# Nanobody substitutions against ribosomal protein eS24

The target was small ribosomal subunit protein eS24 from a Thermoprotei archaeon: MSSPKWTFEITKERENKLIGRKELLVLIKHVGMGTPARYEVRERIAKAFNIPIDLVYVRSLRTEYGKGESIAEVHIYNDPKRALAFEPEHIRIRNLPPEERKKVLEAKRRG

The starting binder was a 113-residue nanobody (VHH): DVQLQASGGGSVQAGGSLRLSCVASQNIDSFEVMGWYRQVPGSQRERVALIQPRSTFYAGSVEGRFTISRDNAKNSIYLQMNNLKPEDSAVYYCRAVDDDPYWGQGTQVTVSS

Computed backbone of the complex, before any changes:
């Protein structure tokens, strides 16, 4: 696996005990490169924390103009059933790699 | 290539304290995240505490009792464990991640009631 081009740091953390998830604000530093995709942030956080990827979701990813930095809102669930119950489908789809996302969207269009 | 050595485990009565240390063979500035995990025989390793330069992340079961810290000059992270309970008994492992994860050897913590 190649070295990451960008870095991340958790800047805020809140536990939502009713839903069973942690809600994070993550600072992403990507000076000299484009904003990383949601699935790249998702995979990187899951690997770094040793968490199954189906528990981790990037809800939003917003770039800070002029800094080469972005802010991500990340949800980490206690278990996959809670993720399916509470993370909206459109967010779950946006968190898929491009090829997998295309397959899911095509299947939905045909159905 | 990265070596992590964990130490500080031992036996203690419930309510007691222990401090774990993990020394890396290289500057810890290069790691994206470091942390502590623990494992009871027959179970998967569970996350206990993670640390980045300005943030920490704890499992709910240890929050308020355990404190993770780092000392870049000594290439080390620490886990201060207070108000220990028998369910905290486990082998504790240090972990560091750059592109790849690295694990230290475990140190046994045993808490008697």
């Amino acid at each position: 696996m190649s070295s990451p081009k960008w870095t991340f740091e958790i800047t805020k953390e809140r536990e939502n005990k009713l839903i069973g998830r942690k809600e994070l604000l993550v600072l992403i530093k990507h000076v000299g490169m484009g904003t990383p995709a949601r699935y790249e942030v998702r995979e990187r956080i899951a690997k770094a924390f040793n968490i199954p990827i189906d528990l981790v979701y990037v809800r939003s990813l917003r770039t800070e103009y002029g800094k080469g930095e972005s802010i991500a809102e990340v949800h980490i669930y206690n278990d996959p059933k809670r993720a399916l119950a509470f993370e909206p489908e459109h967010i779950r789809i946006r968190n898929l790699p491009p090829e997998e996302r295309k397959k899911v969207l095509e299947a939905k269009r045909r159905g | 290539d990265v070596q992590l050595q964990a130490s500080g485990g031992g036996s203690v009565q419930a309510g007691g304290s222990l401090r774990l240390s993990c020394v890396a063979s290289q500057n810890i500035d290069s790691f994206e995240v470091m942390g502590w995990y623990r494992q009871v025989p027959g179970s998967q390793r569970e996350r206990v505490a993670l640390i980045q330069p300005r943030s920490t992340f704890y499992a709910g079961s240890v929050e308020g009792r355990f404190t993770i810290s780092r000392d870049n000059a000594k290439n080390s992270i620490y886990l201060q464990m207070n108000n220990l309970k028998p369910e905290d008994s486990a082998v504790y492992y240090c972990r560091a991640v750059d592109d790849d994860p690295y694990w230290g050897q475990g140190t046994q913590v045993t808490v008697s009631s």

The site on the target combined a strand edge (Phe8 to Ile10, with Glu13 further along), the end of a helix (Arg44 and Lys47 to Phe49), the loop at Asn50 and the N-terminal tail. Residues are numbered sequentially along each chain, not by an antibody scheme.

All structures and changes in binding were predicted by computer, and none was measured in the lab. Each variant was compared with its parent, the best design up to that point.

## The face against the helix end

The first variant had lysine in place of the binder's Leu50, a CDR2 residue that rested on the target's Phe49. It was predicted to impair binding severely. No reliable pose emerged, perhaps because a charged amine is a poor partner for an aromatic ring in a sheltered spot.

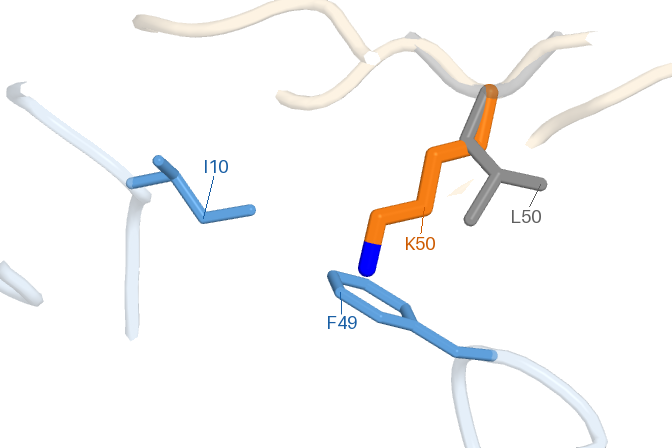
Lysine (orange) in place of Leu50 (gray), laid onto the parent's pose, with the target's Ile10 and Phe49 in blue. In every panel, a dashed line is a polar contact in that particular model; the description keeps to bonds found in a majority of the models.

In CDR3, Arg95 hydrogen-bonded to the backbone of the target's Lys47 and Ala48 and lay against its Asn50. With lysine in place of Arg95, the variant scored below the parent. Its placement was uncertain, but lysine keeps the charge, so the loss pointed to arginine's reach and its several hydrogen-bond donors.

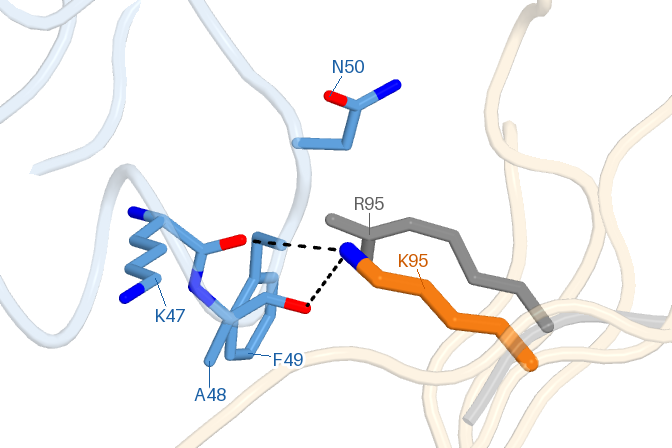
Lysine in place of Arg95, with target residues Lys47 to Asn50.

Phenylalanine in place of Leu50 came together with tyrosine in place of Gln52, which had bonded to the backbone of the target's Phe8 and Ile10 and touched Glu9. The predicted effect was strongly negative, and the complex could not be modelled with confidence. Two rings may have crowded the interface, though neither could be blamed alone.

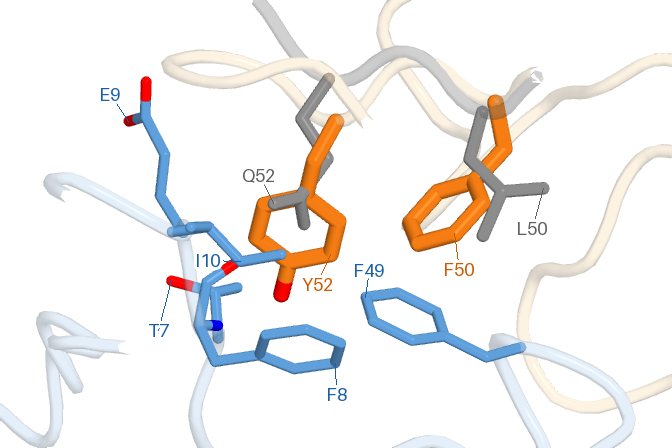
Phenylalanine in place of Leu50 and tyrosine in place of Gln52, laid onto the parent's pose near the target's Phe8, Ile10 and Phe49.

Next came isoleucine in place of Val33, a CDR1 residue against the target's Ala48, and serine in place of Asp98, which had no lasting target contact. This variant was predicted to improve binding and became the parent. Ile33 stayed on Ala48, and Ser98 still made no steady contact. The binder's Arg47 now met the target's Phe49, while its Val97 moved from Ala48 to Lys47. The extra carbon may have filled space beside the small alanine, but the two substitutions were not tested separately.

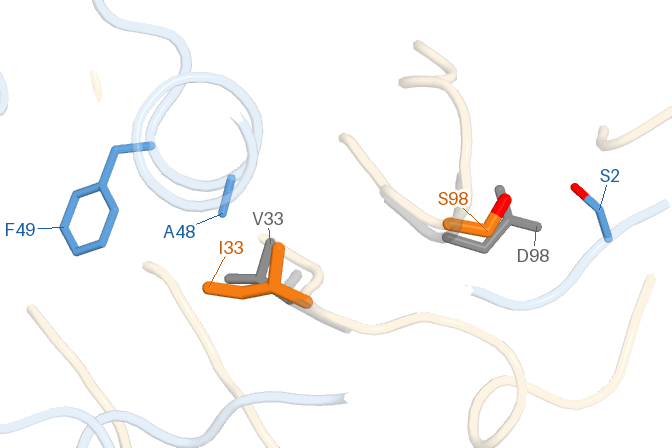
Isoleucine in place of Val33 and serine in place of Asp98, with the target's Ser2, Ala48 and Phe49.

Serine in place of Arg95, the residue bonded to the helix end, left the binder much less likely to bind, by the model. Ser95 made no steady contact, although the binder's Val97 regained the target's Ala48. Serine was presumably too short to reach the backbone carbonyls exposed where a helix finishes.

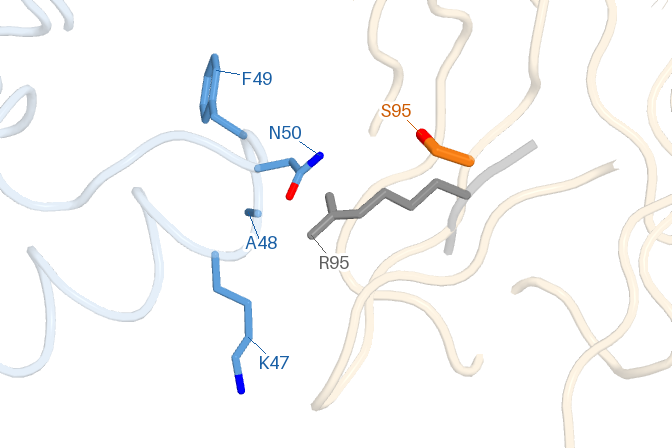
Serine in place of Arg95, with target residues Lys47 to Asn50.

Lysine in place of Arg95 was then combined with asparagine in place of Asp99, whose backbone bonded to the target's Lys47. The pair scored below the parent. Asn99 kept that bond and added one to the target's Ser2, but Lys95 held only the backbone of Ala48, letting go of Lys47 and Asn50. Given its earlier result alone, lysine was the likelier cause.

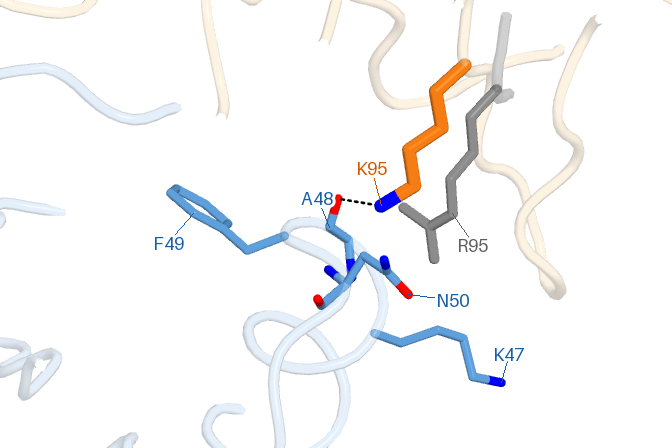
Lysine in place of Arg95, with the target's Lys47, Ala48, Phe49 and Asn50.

## The strand edge and the centre of the site

In CDR2, Ser55 grazed the target's Glu9 and Ile10, and Phe57 lay on its Ile10 and Glu13. Isoleucine in place of Ser55, with histidine in place of Phe57, had a negative predicted effect. Ile55 settled on the target's Ile10 and Lys12, while His57 kept the old contacts, reached Phe49 and hydrogen-bonded to Glu13. These added contacts did not explain the decline.

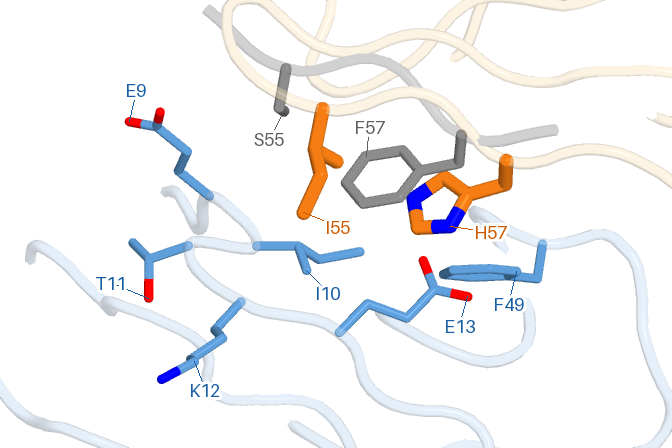
Isoleucine in place of Ser55 and histidine in place of Phe57, with target residues Glu9 to Glu13 and Phe49.

Another variant changed both neighbours of the target's Ala48, with arginine in place of Ile33 and leucine in place of Arg95. It scored far below the parent and gave no dependable pose. Leucine cannot supply arginine's side-chain hydrogen bonds, and a long charged residue probably suited the nonpolar contact at position 33 poorly. Either could have been enough.

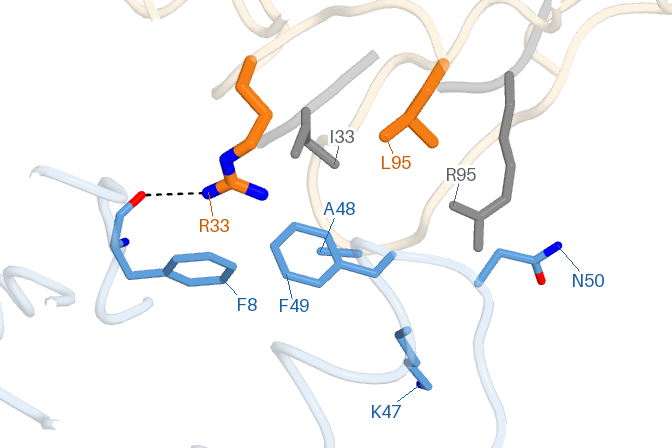
Arginine in place of Ile33 and leucine in place of Arg95, with the target's Phe8 and Lys47 to Asn50.

Methionine in place of Leu50, the partner of the target's Phe49, was paired with isoleucine in place of Gln52, which bonded to the target strand. Binding was predicted to suffer greatly, and no trustworthy complex was obtained. Methionine preserved the nonpolar character, so the loss of glutamine's amide was a plausible but unproven cause.

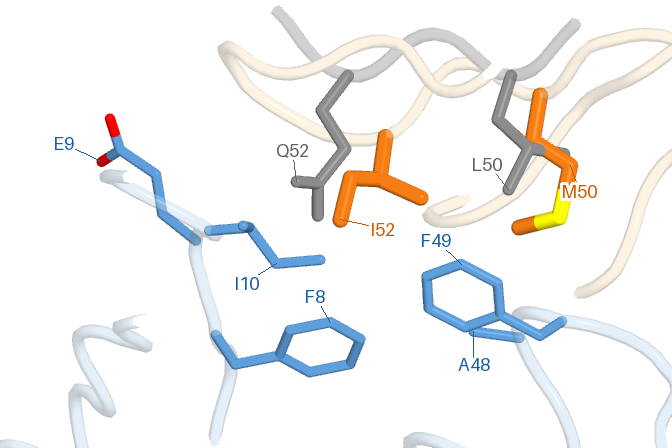
Methionine in place of Leu50 and isoleucine in place of Gln52, with the target's Phe8 to Ile10, Ala48 and Phe49.

Alanine in place of Ile33 trimmed the side chain facing the target's Ala48. By the model, this variant was far less likely to bind. Its pose was unresolved, but two facing methyl groups would probably leave a gap that valine or isoleucine had filled.

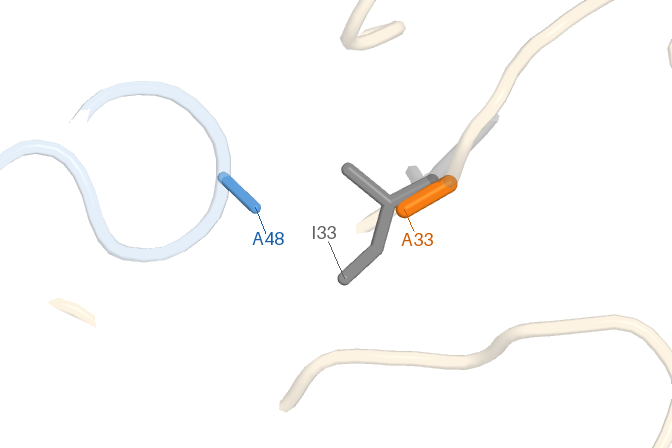
Alanine in place of Ile33, with the target's Ala48.

Glycine in place of Arg95 removed the side chain that held the target's Lys47, Ala48 and Asn50. The predicted effect was large and negative, with no convincing pose. Like serine, glycine had no apparent means of reaching the helix end.

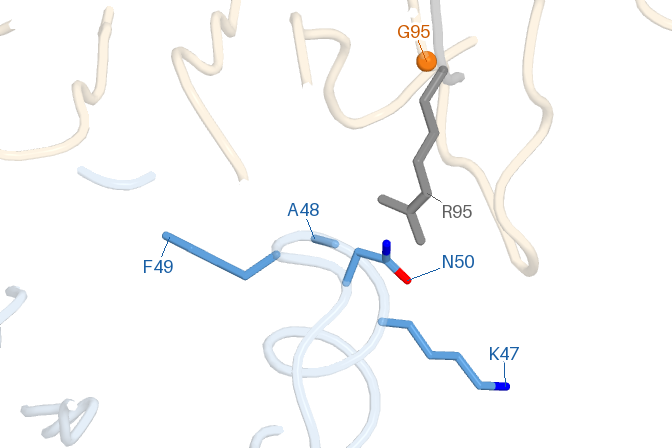
Glycine in place of Arg95, with target residues Lys47 to Asn50.

Asparagine in place of Gln52 shortened by one carbon the residue bonded to the backbone of the target's Phe8 and Ile10. The variant scored well below the parent and could not be placed reliably. Because the amide was retained, the result suggested that it needed glutamine's full length to meet the strand.

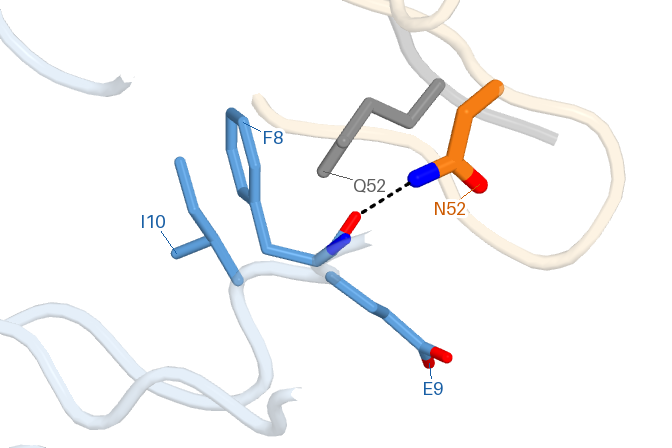
Asparagine in place of Gln52, with the target's Phe8, Glu9 and Ile10.

## The loops around Glu9 and the target's tail

Threonine in place of Arg54, which only brushed the target's Glu9 in this parent, accompanied threonine in place of Ser98, which had no steady partner. Together they were predicted to impair binding. Thr54 bonded to Glu9 through both backbone and side chain, and Thr98 remained unengaged. The contacts offered no explanation, though losing a positive charge near the glutamate may have mattered.

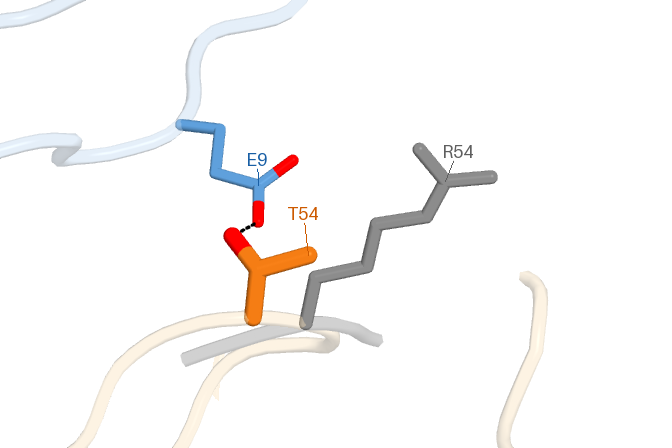
Threonine in place of Arg54, with the target's Glu9.

Threonine in place of Ile33, on the target's Ala48, was tried with glycine in place of Asp99, whose backbone bonded to the target's Lys47. The variant was less likely to bind, by the model. Gly99 kept the backbone bond, but Thr33 hardly reached Ala48, and the binder's Gln52 lost its bond to the target's Phe8. New contacts elsewhere, including the binder's Val2 and Gln26 with the target's Met1, did not compensate. A smaller, more polar residue at position 33 may have been responsible, although glycine could also have loosened CDR3.

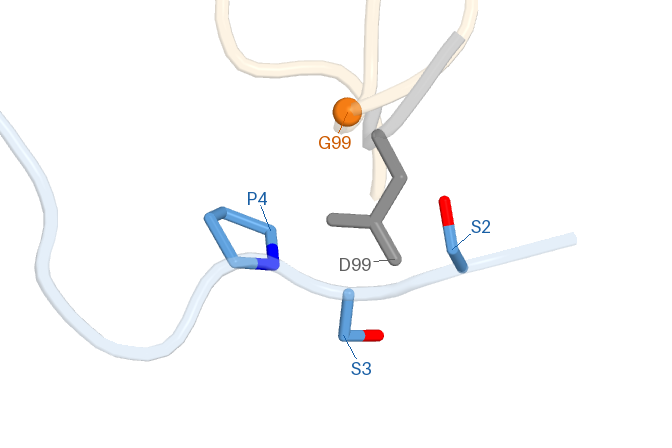
Glycine in place of Asp99, with the target's Ser2, Ser3 and Pro4.

Glu32, in CDR1, lay on the target's Phe8 and formed a salt bridge with its Arg44. Threonine in place of Glu32, together with asparagine in place of Asp99, was predicted to improve binding greatly, and both were carried into the new parent. Thr32 kept Phe8 and held Arg44 by a hydrogen bond instead. Asn99 retained the backbone bond to the target's Lys47, bonded to Ser2 and to the backbone of Ser2 and Ser3, and rested on Pro4. The binder's Val2, Gln26 and Phe31 gathered around the target's Met1. Unlike aspartate, asparagine has a side-chain donor, which may have helped secure the tail, but its share could not be separated from threonine's.

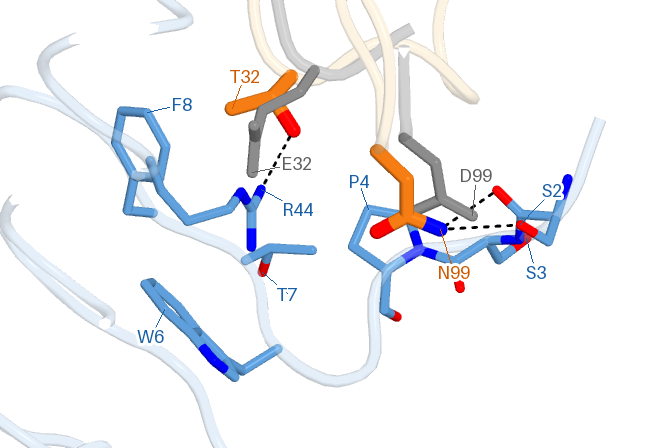
Threonine in place of Glu32 and asparagine in place of Asp99, with the target's Ser2 to Pro4, Phe8 and Arg44.

## CDR2 beside Ile10 and Glu13

Isoleucine in place of Thr56, which skimmed the target's Glu13, was combined with tyrosine in place of Phe57, which lay on Ile10 and Glu13. This pair scored far below the parent. Ile56 had no steady contact, while Tyr57 kept both partners and added the target's Phe49. So large a drop was not evident from the contacts; an awkwardly placed hydroxyl or a disturbed CDR2 were possibilities.

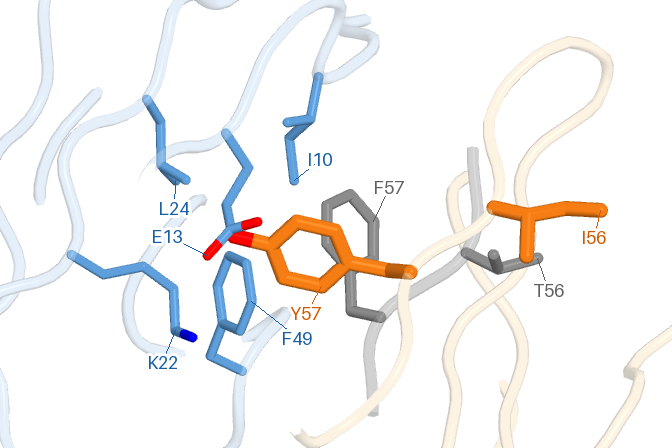
Isoleucine in place of Thr56 and tyrosine in place of Phe57, with the target's Ile10, Glu13, Lys22, Leu24 and Phe49.

Aspartate in place of Phe57 came with arginine in place of Ser98, which in this parent touched the target's Met1. The predicted effect was sharply negative. Asp57 formed a salt bridge with the target's Lys22, but gave up Ile10 and sat near the like charge of Glu13. Arg98 only grazed the target's Ser2, Pro4 and Arg44. The binder's Val2 and Phe31 lost Met1, and its Arg47 lost a bond to the backbone of Phe49. The new charges seemed to have cost nonpolar contact in both regions.

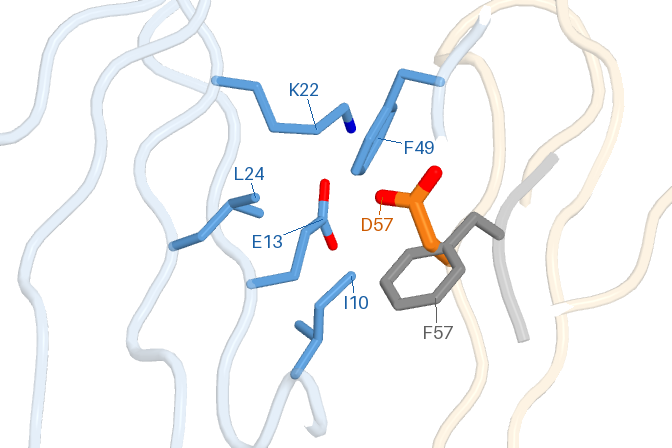
Aspartate in place of Phe57, with the target's Ile10, Glu13, Lys22, Leu24 and Phe49.

Isoleucine in place of Phe57, against the target's Ile10 and Glu13, was also tried alone. It scored above the parent and was kept. Ile57 retained both contacts and reached the target's Phe49. Elsewhere, the binder's Asp1 bonded to the backbone of Met1, while its Gln52 and Arg54 each lost an interaction with Glu9. Histidine and tyrosine had also reached Phe49, so the advantage more likely lay in the fit of a compact, wholly nonpolar side chain.

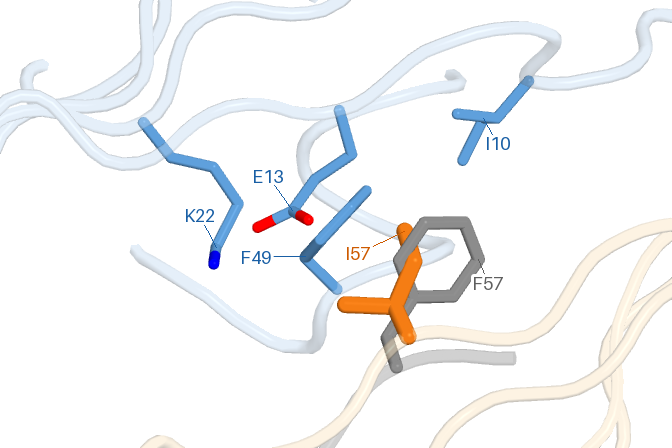
Isoleucine in place of Phe57, with the target's Ile10, Glu13, Lys22 and Phe49.

## The whole interface

That last variant was the best overall, with Thr32, Ile33, Ile57, Ser98 and Asn99 as its differences from the start. It had a confidently modelled interface and was predicted to bind far better than the starting nanobody.

Its sequence was: DVQLQASGGGSVQAGGSLRLSCVASQNIDSFTIMGWYRQVPGSQRERVALIQPRSTIYAGSVEGRFTISRDNAKNSIYLQMNNLKPEDSAVYYCRAVSNDPYWGQGTQVTVSS

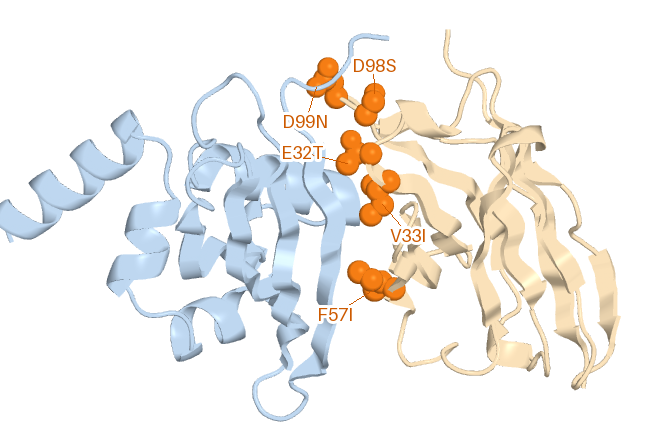
The final complex, with the target in pale blue, the binder in pale orange and the side chains that differ from the start as orange spheres.

The predictions favored two long polar side chains gripping the target's backbone: Arg95 at the helix end and Gln52 at the strand edge. Even the close analogues lysine and asparagine, respectively, scored lower. Between and beside these, they favored medium-sized aliphatic residues, with Ile33 on the target's Ala48, Leu50 on Phe49, and Ile57 across Ile10 and Phe49. Toward the tail, they favored neutral polar residues, as a pair: Thr32 by the target's Phe8 and Arg44, and Asn99 along Ser2 to Pro4.

The predictions argued against shortening positions 52 or 95, shrinking position 33 to alanine, and putting lysine at position 50. Variants with polar or charged groups at positions 33 or 57 also scored lower, though each carried a second substitution. An added hydrogen bond or salt bridge was not in itself a sign of better predicted binding.